# Nanobody mutations at a charged and aromatic site on a DNA-binding protein

The target, a DNA-binding protein or one domain of it, presents a largely helical surface on which aromatic and aliphatic side chains lie among charged and polar ones. A binder has to cover the nonpolar groups without burying their polar neighbours unpaired. The binder here is a 126-residue nanobody, numbered sequentially along its chain. All structures and outcomes come from structure prediction, and none is a laboratory measurement.

Target sequence: MTPEIEELLERAKLSQKAAANLLRDGFANFAASRAYYSMFYMALLLFKGLSFSTHSAVIAAYGKEFAKTKLLDPEFHRLLLEAQDRRNIGDYGMIGGIEEKEAQEIIDWSKKFSRAAEKYFTQAF

Starting nanobody: DVQLVESGGGLVQAGGSLRLSCAASGFTFSDFIMYWGRQAPGKGREWVSGIDESGSSIAYASSVKGRFTISRDNAKNTLYLQMNNLKPEDTALYYCVKDPDPFSLSLGRPDEFFYWGQGTQVTVSS

Structure prediction before any mutation:
């Protein structure tokens, strides 16, 4: 693995751990943000650290190269978009924000995506 | 380079108040979630409070809720923590913490994921 790929994998793992810790401490909105970033880093890992200018560009590239082609489950594209949307709701400070249950769902999505992406990466490369 | 400089700590009697400040530089402050963390003697680090980019989404640890108030001034690149009704169990080194940059791949710097400042000591005597 290149140092860049090792960093992305480490950031995904750290984000997932941070999300769990933040949720346990009552920081549901910030836990959701960290869980989304865990998924985001794994999406970047699938592109071997290629440069993208925006979060949306990474998610769109995943949709085109992995979901549409069914190299990975297309459901993960929907989950990436949903996680991004729930993070943006938290960023705008809506009344009620993201509840603990919703943040836990995104954490669960991140674990499923991480397993699938890591398996694909190790088998393909 | 990212810099976070905490100030405002000190020795205070129980029931007293302190206001912590964190001067931020080396990044676009308004683009990042910011946190206060702390580490009590002999204990691990814990999250105290968090605030989103605009200041509209805020969270507190249950142990400080109702006593502590986080705020930010994006025009001055400054994060604040107002601490009221301080208790001896609040004694800790308090850190300003920056959320990770998703596009920065800075290898070999363990503290750069969540960037933690140097900390400012708060000591609450009974």
């Amino acid at each position: 693995m290149t140092p860049e790929i090792e960093e992305l994998l480490e950031r995904a793992k750290l984000s997932q751990k941070a999300a769990a810790n933040l949720l346990r401490d009552g920081f549901a909105n910030f836990a959701a943000s960290r869980a989304y970033y865990s998924m985001f880093y794994m999406a970047l890992l699938l592109f071997k650290g290629l440069s993208f200018s925006t979060h949306s560009a990474v998610i769109a590239a995943y949709g085109k190269e992995f979901a549409k082609t069914k190299l990975l489950d297309p459901e993960f594209h929907r989950l990436l978009l949903e996680a991004q949307d729930r993070r943006n709701i938290g960023d705008y400070g809506m009344i009620g924000g993201i509840e603990e249950k919703e943040a836990q769902e995104i954490i669960d999505w991140s674990k499923k995506f991480s397993r699938a992406a890591e398996k694909y990466f190790t088998q393909a490369f | 380079d990212v810099q976070l400089v905490e100030s405002g700590g000190g020795l205070v009697q129980a029931g007293g108040s302190l206001r912590l400040s964190c001067a931020a530089s080396g990044f676009t402050f308004s683009d990042f979630i910011m946190y206060w963390g702390r580490q009590a003697p002999g204990k691990g680090r814990e999250w105290v409070s968090g605030i989103d980019e605009s200041g509209s989404s805020i969270a507190y640890a249950s142990s400080v809720k109702g006593r502590f108030t986080i705020s930010r001034d994006n025009a001055k690149n400054t994060l604040y923590l107002q601490m009221n009704n301080l208790k001896p169990e609040d004694t800790a080194l308090y850190y300003c913490v920056k959320d990770p940059d998703p596009f920065s791949l800075s290898l070999g710097r363990p503290d750069e994921f969540f960037y933690w400042g140097q900390g400012t000591q708060v000591t609450v005597s009974s």

Initially, the nanobody's CDR1, CDR2 and framework gather around the target's Leu22, Phe27 and Phe30. Its CDR3 extends across the target's Arg11, Arg34 and Phe40. Each candidate is made from the current lead, at first the starting design, and compared with it.

## 1. L107I

With L107I installed in CDR3, the nanobody is predicted to be a roughly equivalent binder. Leu107 rests against the target's Glu7, whereas Ile107 meets nearby Pro3. The isomers appear to trade one peripheral contact for another, and the mutation is not kept.

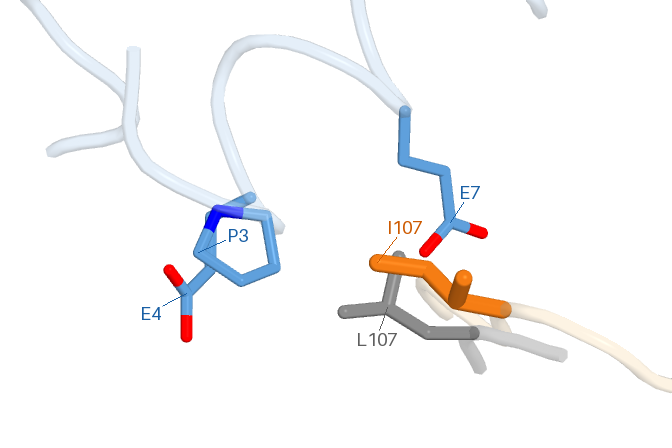
L107I near the target's Pro3, Glu4 and Glu7, with the old side chain gray, the new one orange and target residues blue. Each close-up shows one of several predicted models, with close polar atoms joined by dashes; only those that persist from model to model count as bonds in the text.

## 2. P100Y

Binding computed for P100Y, in CDR3, is much weaker. Pro100 lies against the target's Arg34, but the tyrosine variant cannot be placed with confidence. Proline is compact and restricts the backbone, so a large aromatic replacement may both crowd the site and loosen the loop. Pro100 stays.

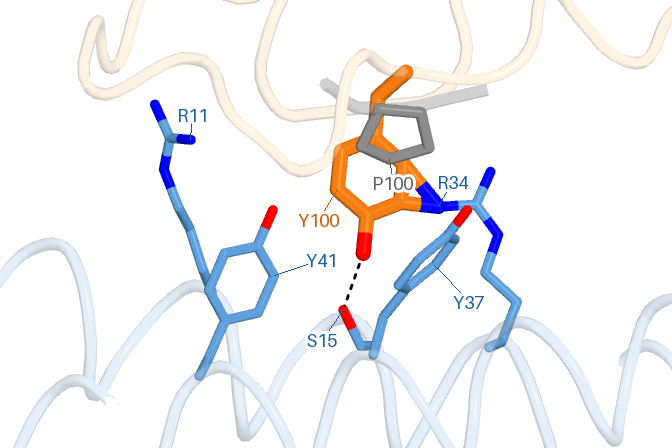
P100Y with the target's Arg11, Arg34, Tyr37 and Tyr41.

## 3. D101W

Versus the current lead, the CDR3 mutation D101W is predicted to bind far worse. Asp101 hydrogen-bonds through its backbone to the target's Arg11, and the variant has no reliable pose. Tryptophan adds considerable bulk and removes a negative charge near target arginines, either of which could be responsible. Asp101 is retained.

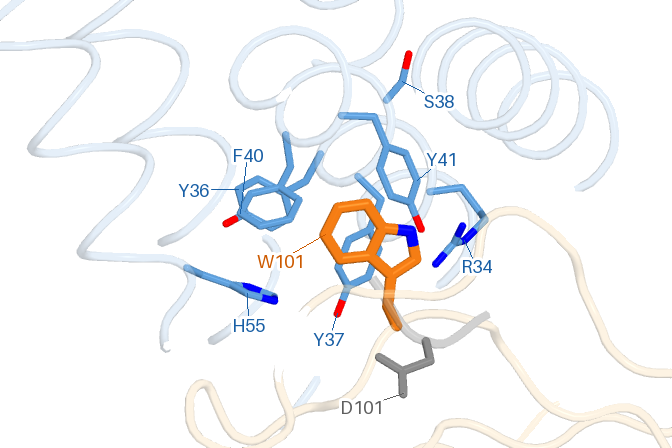
D101W laid onto the earlier pose, with the target's Arg34, Tyr37, Phe40 and Tyr41.

## 4. F114R

With F114R in CDR3, the nanobody is expected to be a greatly inferior binder. Phe114 covers the target's Ala18 and Arg34, while the arginine variant finds no dependable arrangement. Losing the nonpolar ring probably matters, and a positive charge beside Arg34 may add repulsion. The mutation is discarded.

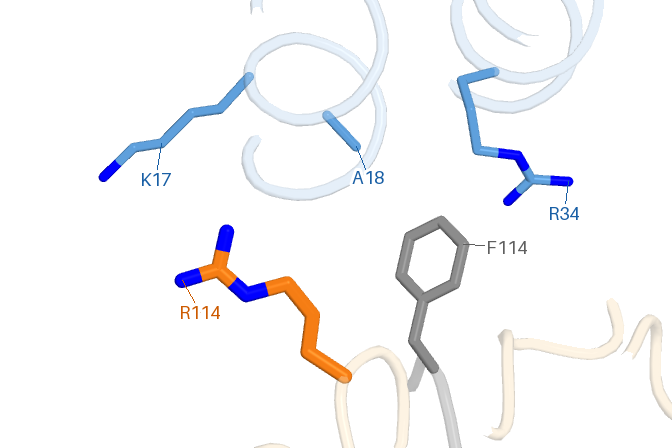
F114R beside the target's Lys17, Ala18 and Arg34.

## 5. F113A

The computed result for F113A, also in CDR3, is weaker binding. Phe113 spans the target's Arg11, Leu14 and Ser15 along one helix. The variant's pose is uncertain, but a methyl group is presumably too small to cover that surface. The starting design remains the current lead.

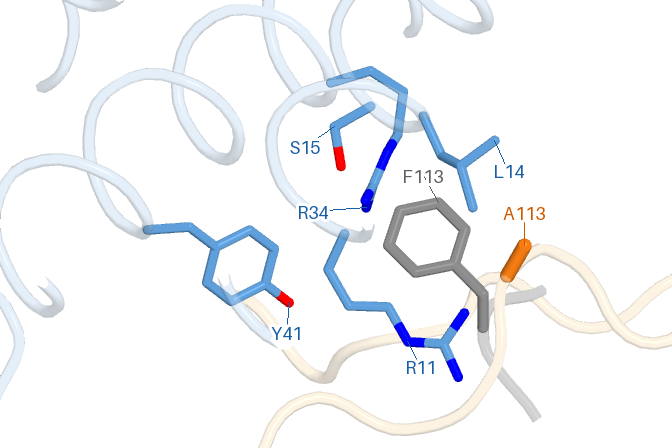
F113A facing the target's Arg11, Leu14 and Ser15.

## 6. F103M and G108K

Against the current lead, the CDR3 pair F103M and G108K binds better in the prediction. Phe103 contacts the target's Phe40, Thr54 and His55, whereas the more flexible Met103 keeps only Phe40. Position 108 has no persistent target contact as glycine or lysine. These contacts do not explain the gain, and neither mutation can be credited alone. Both are carried forward.

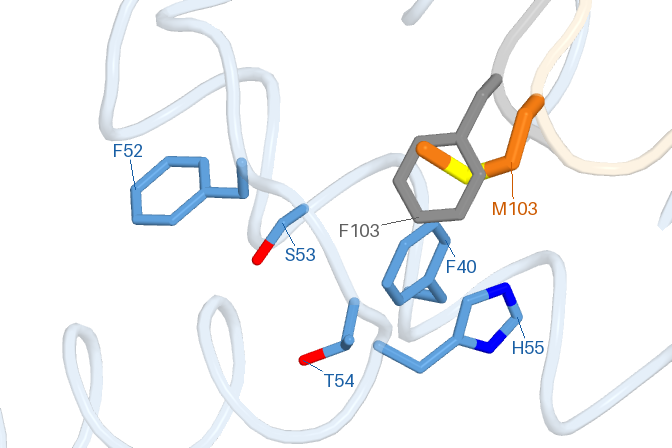
F103M near the target's Phe40, Thr54 and His55.

## 7. E112D

With E112D in CDR3, the model indicates an inferior binder. Glu112 has no steady target contact, and the shorter Asp112 only grazes the target's Arg11 and Tyr41. Elsewhere, the binder's Leu105 loses contact with the target's Leu8. The charge is unchanged, so the cost may lie in a small rearrangement of the loop. Glu112 stays.

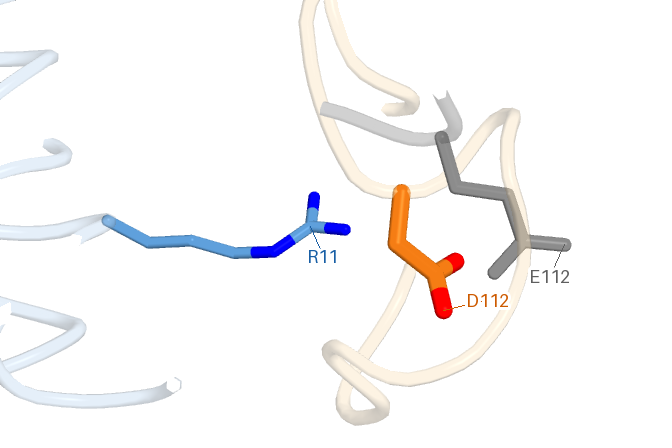
E112D near the target's Arg11, with the old binder laid onto the new pose.

## 8. L107I and E112D

L107I combined with E112D gives weaker computed binding. In the current lead, Leu107 lies against the target's Glu7 and Arg11 and makes a backbone hydrogen bond to Glu7. Ile107 keeps only the packing against Glu7, and position 112 has no lasting contact in either form. Because E112D alone is already unfavorable in this background, the loss cannot be assigned to isoleucine. Neither mutation is kept.

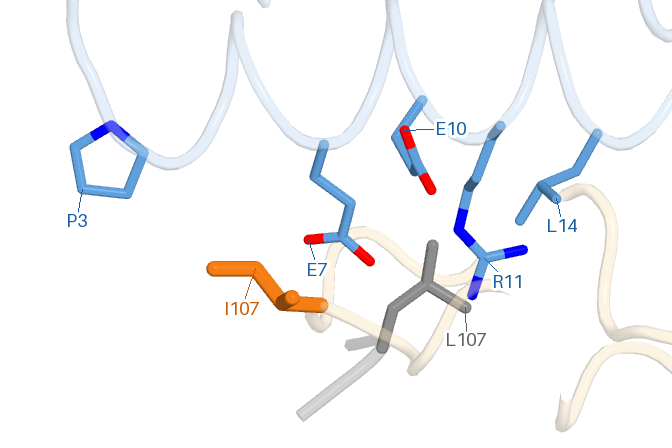
L107I alongside the target's Glu7, Arg11 and Leu14.

## 9. F32Y

Compared with the current lead, the CDR1 mutation F32Y is predicted to bind better. Neither ring engages the target consistently, so the added hydroxyl presumably acts indirectly.

The binder's Asp101 gives up its backbone hydrogen bond to the target's Arg11, gaining a salt bridge with Arg34 and contact with Tyr37. Framework Trp47 gains a hydrogen bond to the target's Asn21. The binder's Pro102 and Met103 lose their packing against the target's Tyr37 and Phe40, respectively. Better pairing of Arg34 may outweigh these losses. The candidate becomes the current lead.

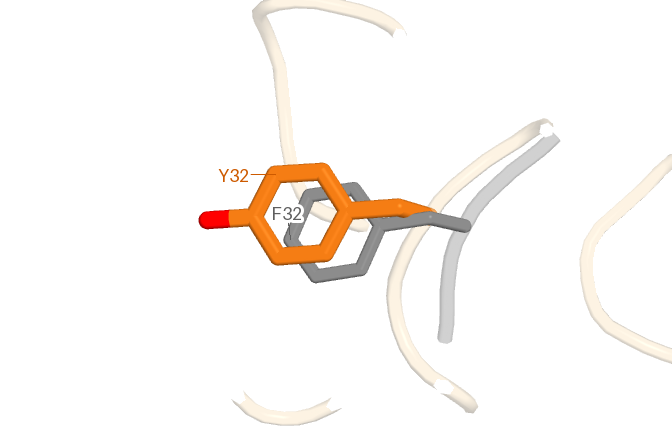
F32Y, with no target residue close enough to be drawn.

## 10. R109F and F113Q

With R109F and F113Q in CDR3, the nanobody is predicted to be a far poorer binder. Arg109 lies against the target's Arg11 despite their like charges, and Phe113 covers the target's Arg11, Leu14 and Ser15. No trustworthy pose emerges for the variant. Any relief of repulsion may be outweighed by losing the ring at 113, as F113A suggests, but the effects are not separated. Both mutations are dropped.

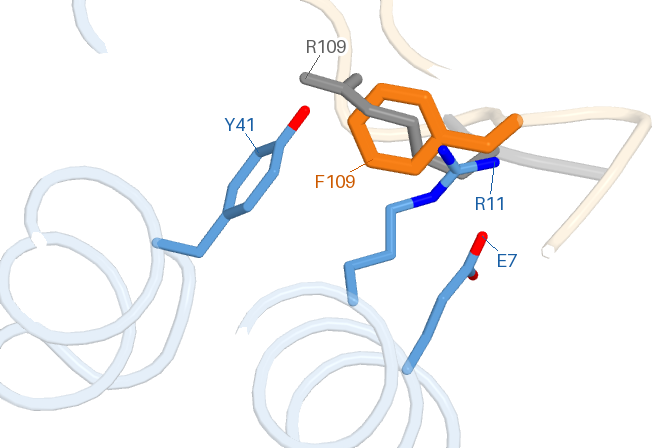
R109F with the target's Glu7, Arg11 and Tyr41.

## 11. L105D

The calculation for L105D, in CDR3, gives tighter binding. In the current lead, Leu105 sits against the target's Phe40, Phe52, Thr54 and His55. Asp105 keeps the Thr54 contact and forms a backbone-to-backbone hydrogen bond with His55. It also hydrogen-bonds to the backbone and side chain of the target's Ser56 and to Gln84. A short carboxylate suits the start of a helix, where backbone NH groups need acceptors, which plausibly explains the gain.

The binder's Leu107 now covers the target's Phe40, while its Met103 and the backbone of its Ser104 engage the target's Arg87. The hydrogen bond from binder Trp47 to target Asn21 is lost, as is the packing of binder Asp101 against target Tyr41. L105D is carried forward.

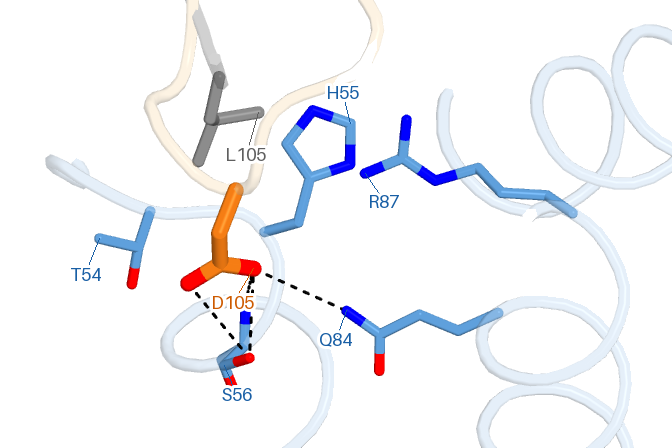
L105D with the target's Thr54, His55, Ser56 and Gln84, the old binder laid onto the new pose.

## 12. S57G

Versus the current lead, the CDR2 mutation S57G binds about equally well in the model. Ser57 hydrogen-bonds to the target's Asn29 and touches Ile89, whereas Gly57 merely brushes the target's Phe30. The serine contacts apparently contribute little, perhaps because water can replace such a hydrogen bond. The current lead is unchanged.

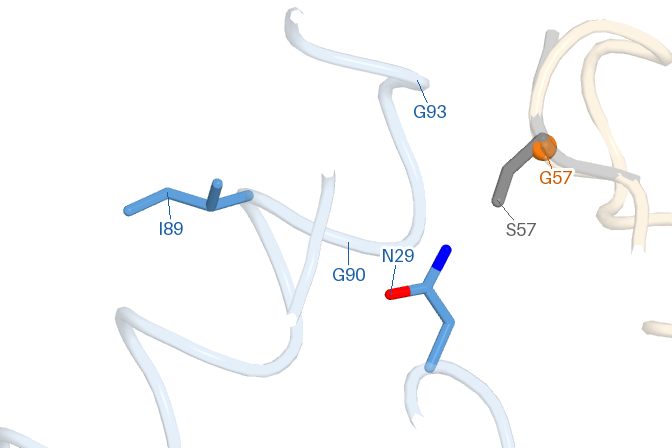
S57G near the target's Asn29, Ile89 and Gly90.

## 13. F114E

With F114E installed, the predicted binder is greatly inferior. Glu114 forms a salt bridge with the target's Arg34 but loses the Ala18 contact that phenylalanine makes, and the pose shifts. The binder's Asp101 loses its own bridge to Arg34 and its contacts with the target's Tyr37 and Tyr41. New contacts from the binder's Pro100 and Pro102, around the target's Tyr37 and Phe40, do not compensate. With both charges unfavorable at 114, nonpolar coverage appears to be the requirement. Phe114 stays.

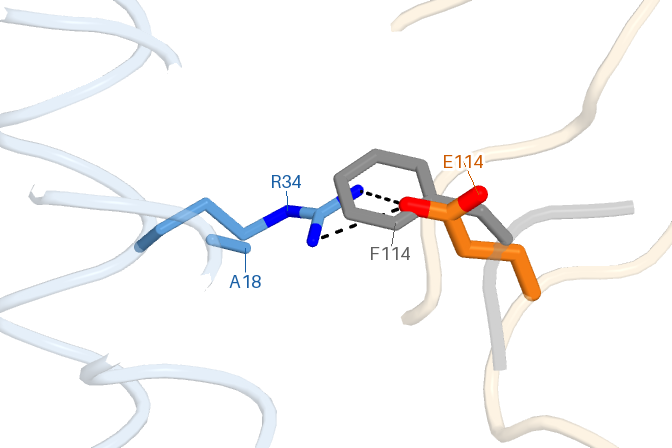
F114E beside the target's Ala18 and Arg34.

## 14. I33F and F113L

Computed binding is much weaker for I33F in CDR1 together with F113L in CDR3. Phe33 keeps isoleucine's contact with the target's Phe30 and adds Ser33. Leu113, like phenylalanine, meets the target's Leu14 and Ser15.

The pose shifts, however, and the binder's residues 102 to 104 lose contacts with the target's Tyr37 and Arg87. The binder's Glu53 gains a salt bridge to Arg87, but both it and Asp52 approach the like-charged target Asp91. Either change in shape could displace the nanobody, and neither is kept.

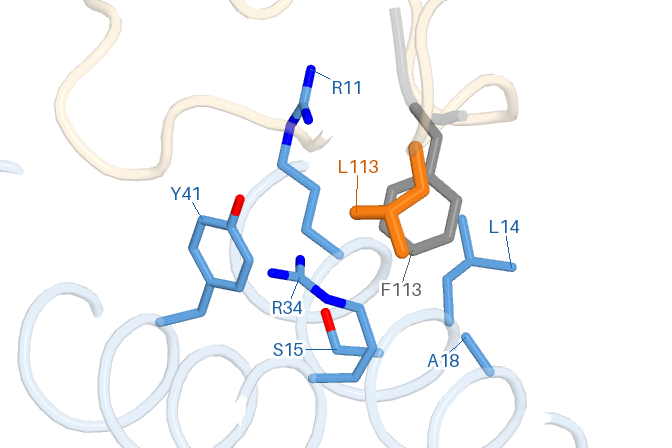
F113L with the target's Arg11, Leu14, Ser15 and Ala18.

## 15. E112D

Relative to the current lead, E112D is expected to bind about equally well. Glu112 now skims the target's Arg11, and Asp112 makes a backbone hydrogen bond to it. The binder's Ser104 loses its backbone hydrogen bond to the target's Arg87, so the changes may cancel. The contrast with candidate 7 suggests that this mutation's effect depends on the surrounding loop. It is not adopted.

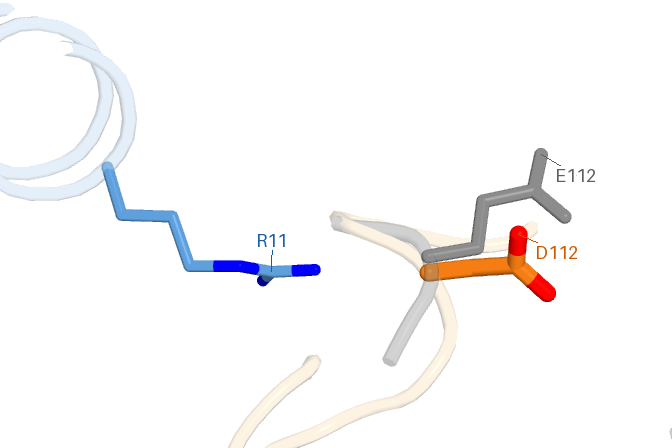
E112D next to the target's Arg11.

## 16. F114Y

With F114Y in place, the nanobody is modelled as a far weaker binder. Tyr114 keeps the contact with the target's Ala18 but loses Arg34. The binder's Ser104 and Pro110 also lose contacts with the target's Arg87 and Arg11, respectively. Only a hydroxyl has been added, which suggests a close fit with little tolerance for extra length or polarity. Phe114 is retained.

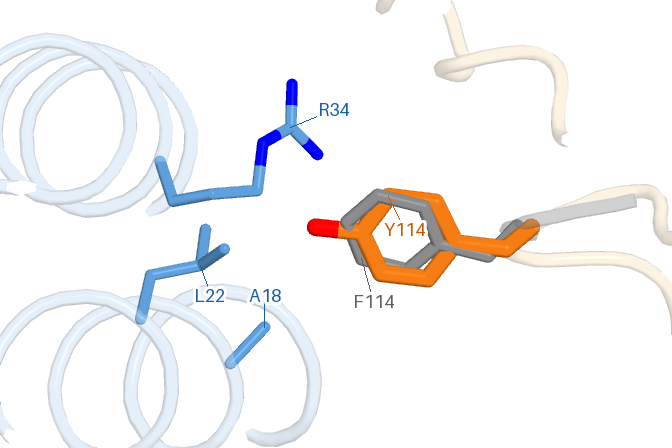
F114Y among the target's Ala18, Leu22 and Arg34.

## 17. S56N and F113G

The computed outcome for S56N in CDR2 with F113G in CDR3 is much weaker binding. The binder's Ser56 lightly touches the target's Ile89, Met94 and Ile95, and Asn56 instead grazes Asp91. Gly113 abandons the target's Leu14 and Ser15.

The binder's Asp52 and Glu53 move near Asp91, and its Ser104 and Asp105 lose hydrogen bonds to the target's Arg87 and Gln84. Binder Pro110 gains a backbone hydrogen bond to target Arg11. Removal of the ring is a likely contributor, given F113A, although S56N is not tested alone. Neither mutation is kept.

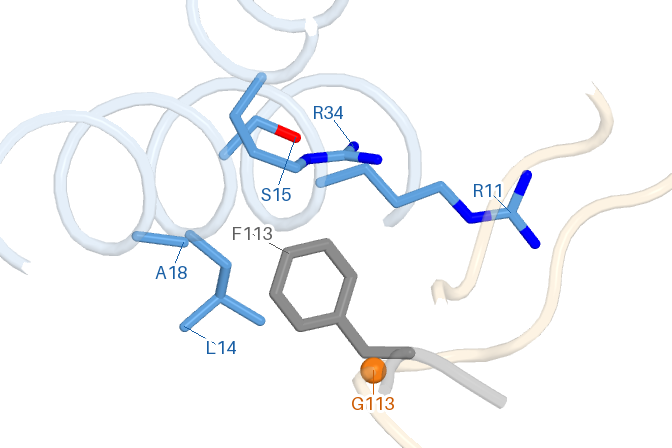
F113G facing the target's Arg11, Leu14 and Ser15.

## The final design and what the target favors

Candidate 11 is the best design overall, carrying F32Y, F103M, L105D and G108K. It is predicted to bind far better than the starting nanobody, with a confidently modelled interface.

Final sequence: DVQLVESGGGLVQAGGSLRLSCAASGFTFSDYIMYWGRQAPGKGREWVSGIDESGSSIAYASSVKGRFTISRDNAKNTLYLQMNNLKPEDTALYYCVKDPDPMSDSLKRPDEFFYWGQGTQVTVSS

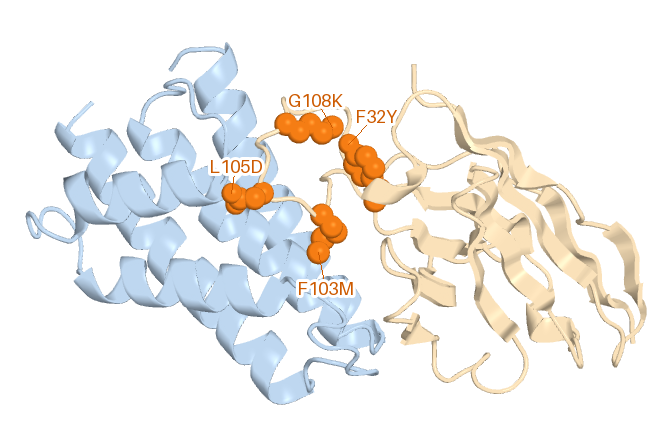
The final complex, with the target pale blue, the binder pale orange and the side chains that differ from the start as orange spheres.

The predictions favor phenylalanine at binder positions 113 and 114, covering the target's Leu14, Ser15, Ala18 and Arg34. They favor compact Pro100 and acidic Asp101 beside Arg34, which binder Asp99 also pairs with. At 105 they favor a short hydrogen-bond acceptor facing the target's His55, Ser56 and Gln84, with binder Leu107 covering the adjacent Phe40 and Phe52.

The binder's Ile33, Tyr35, Trp47 and Ala59 provide nonpolar cover for the target's Leu22, Phe27 and Phe30, although none is varied alone. Tyr32 is favored without direct contact, as is Met103 together with Lys108, while the side chain at 57 appears dispensable.

The predictions disfavor large aromatics at 100 or 101, truncation at 113, and a charge or added hydroxyl at 114, even when a new salt bridge results. More tentatively, they disfavor poses that bring the acidic residues of CDR2 close to the target's Asp91.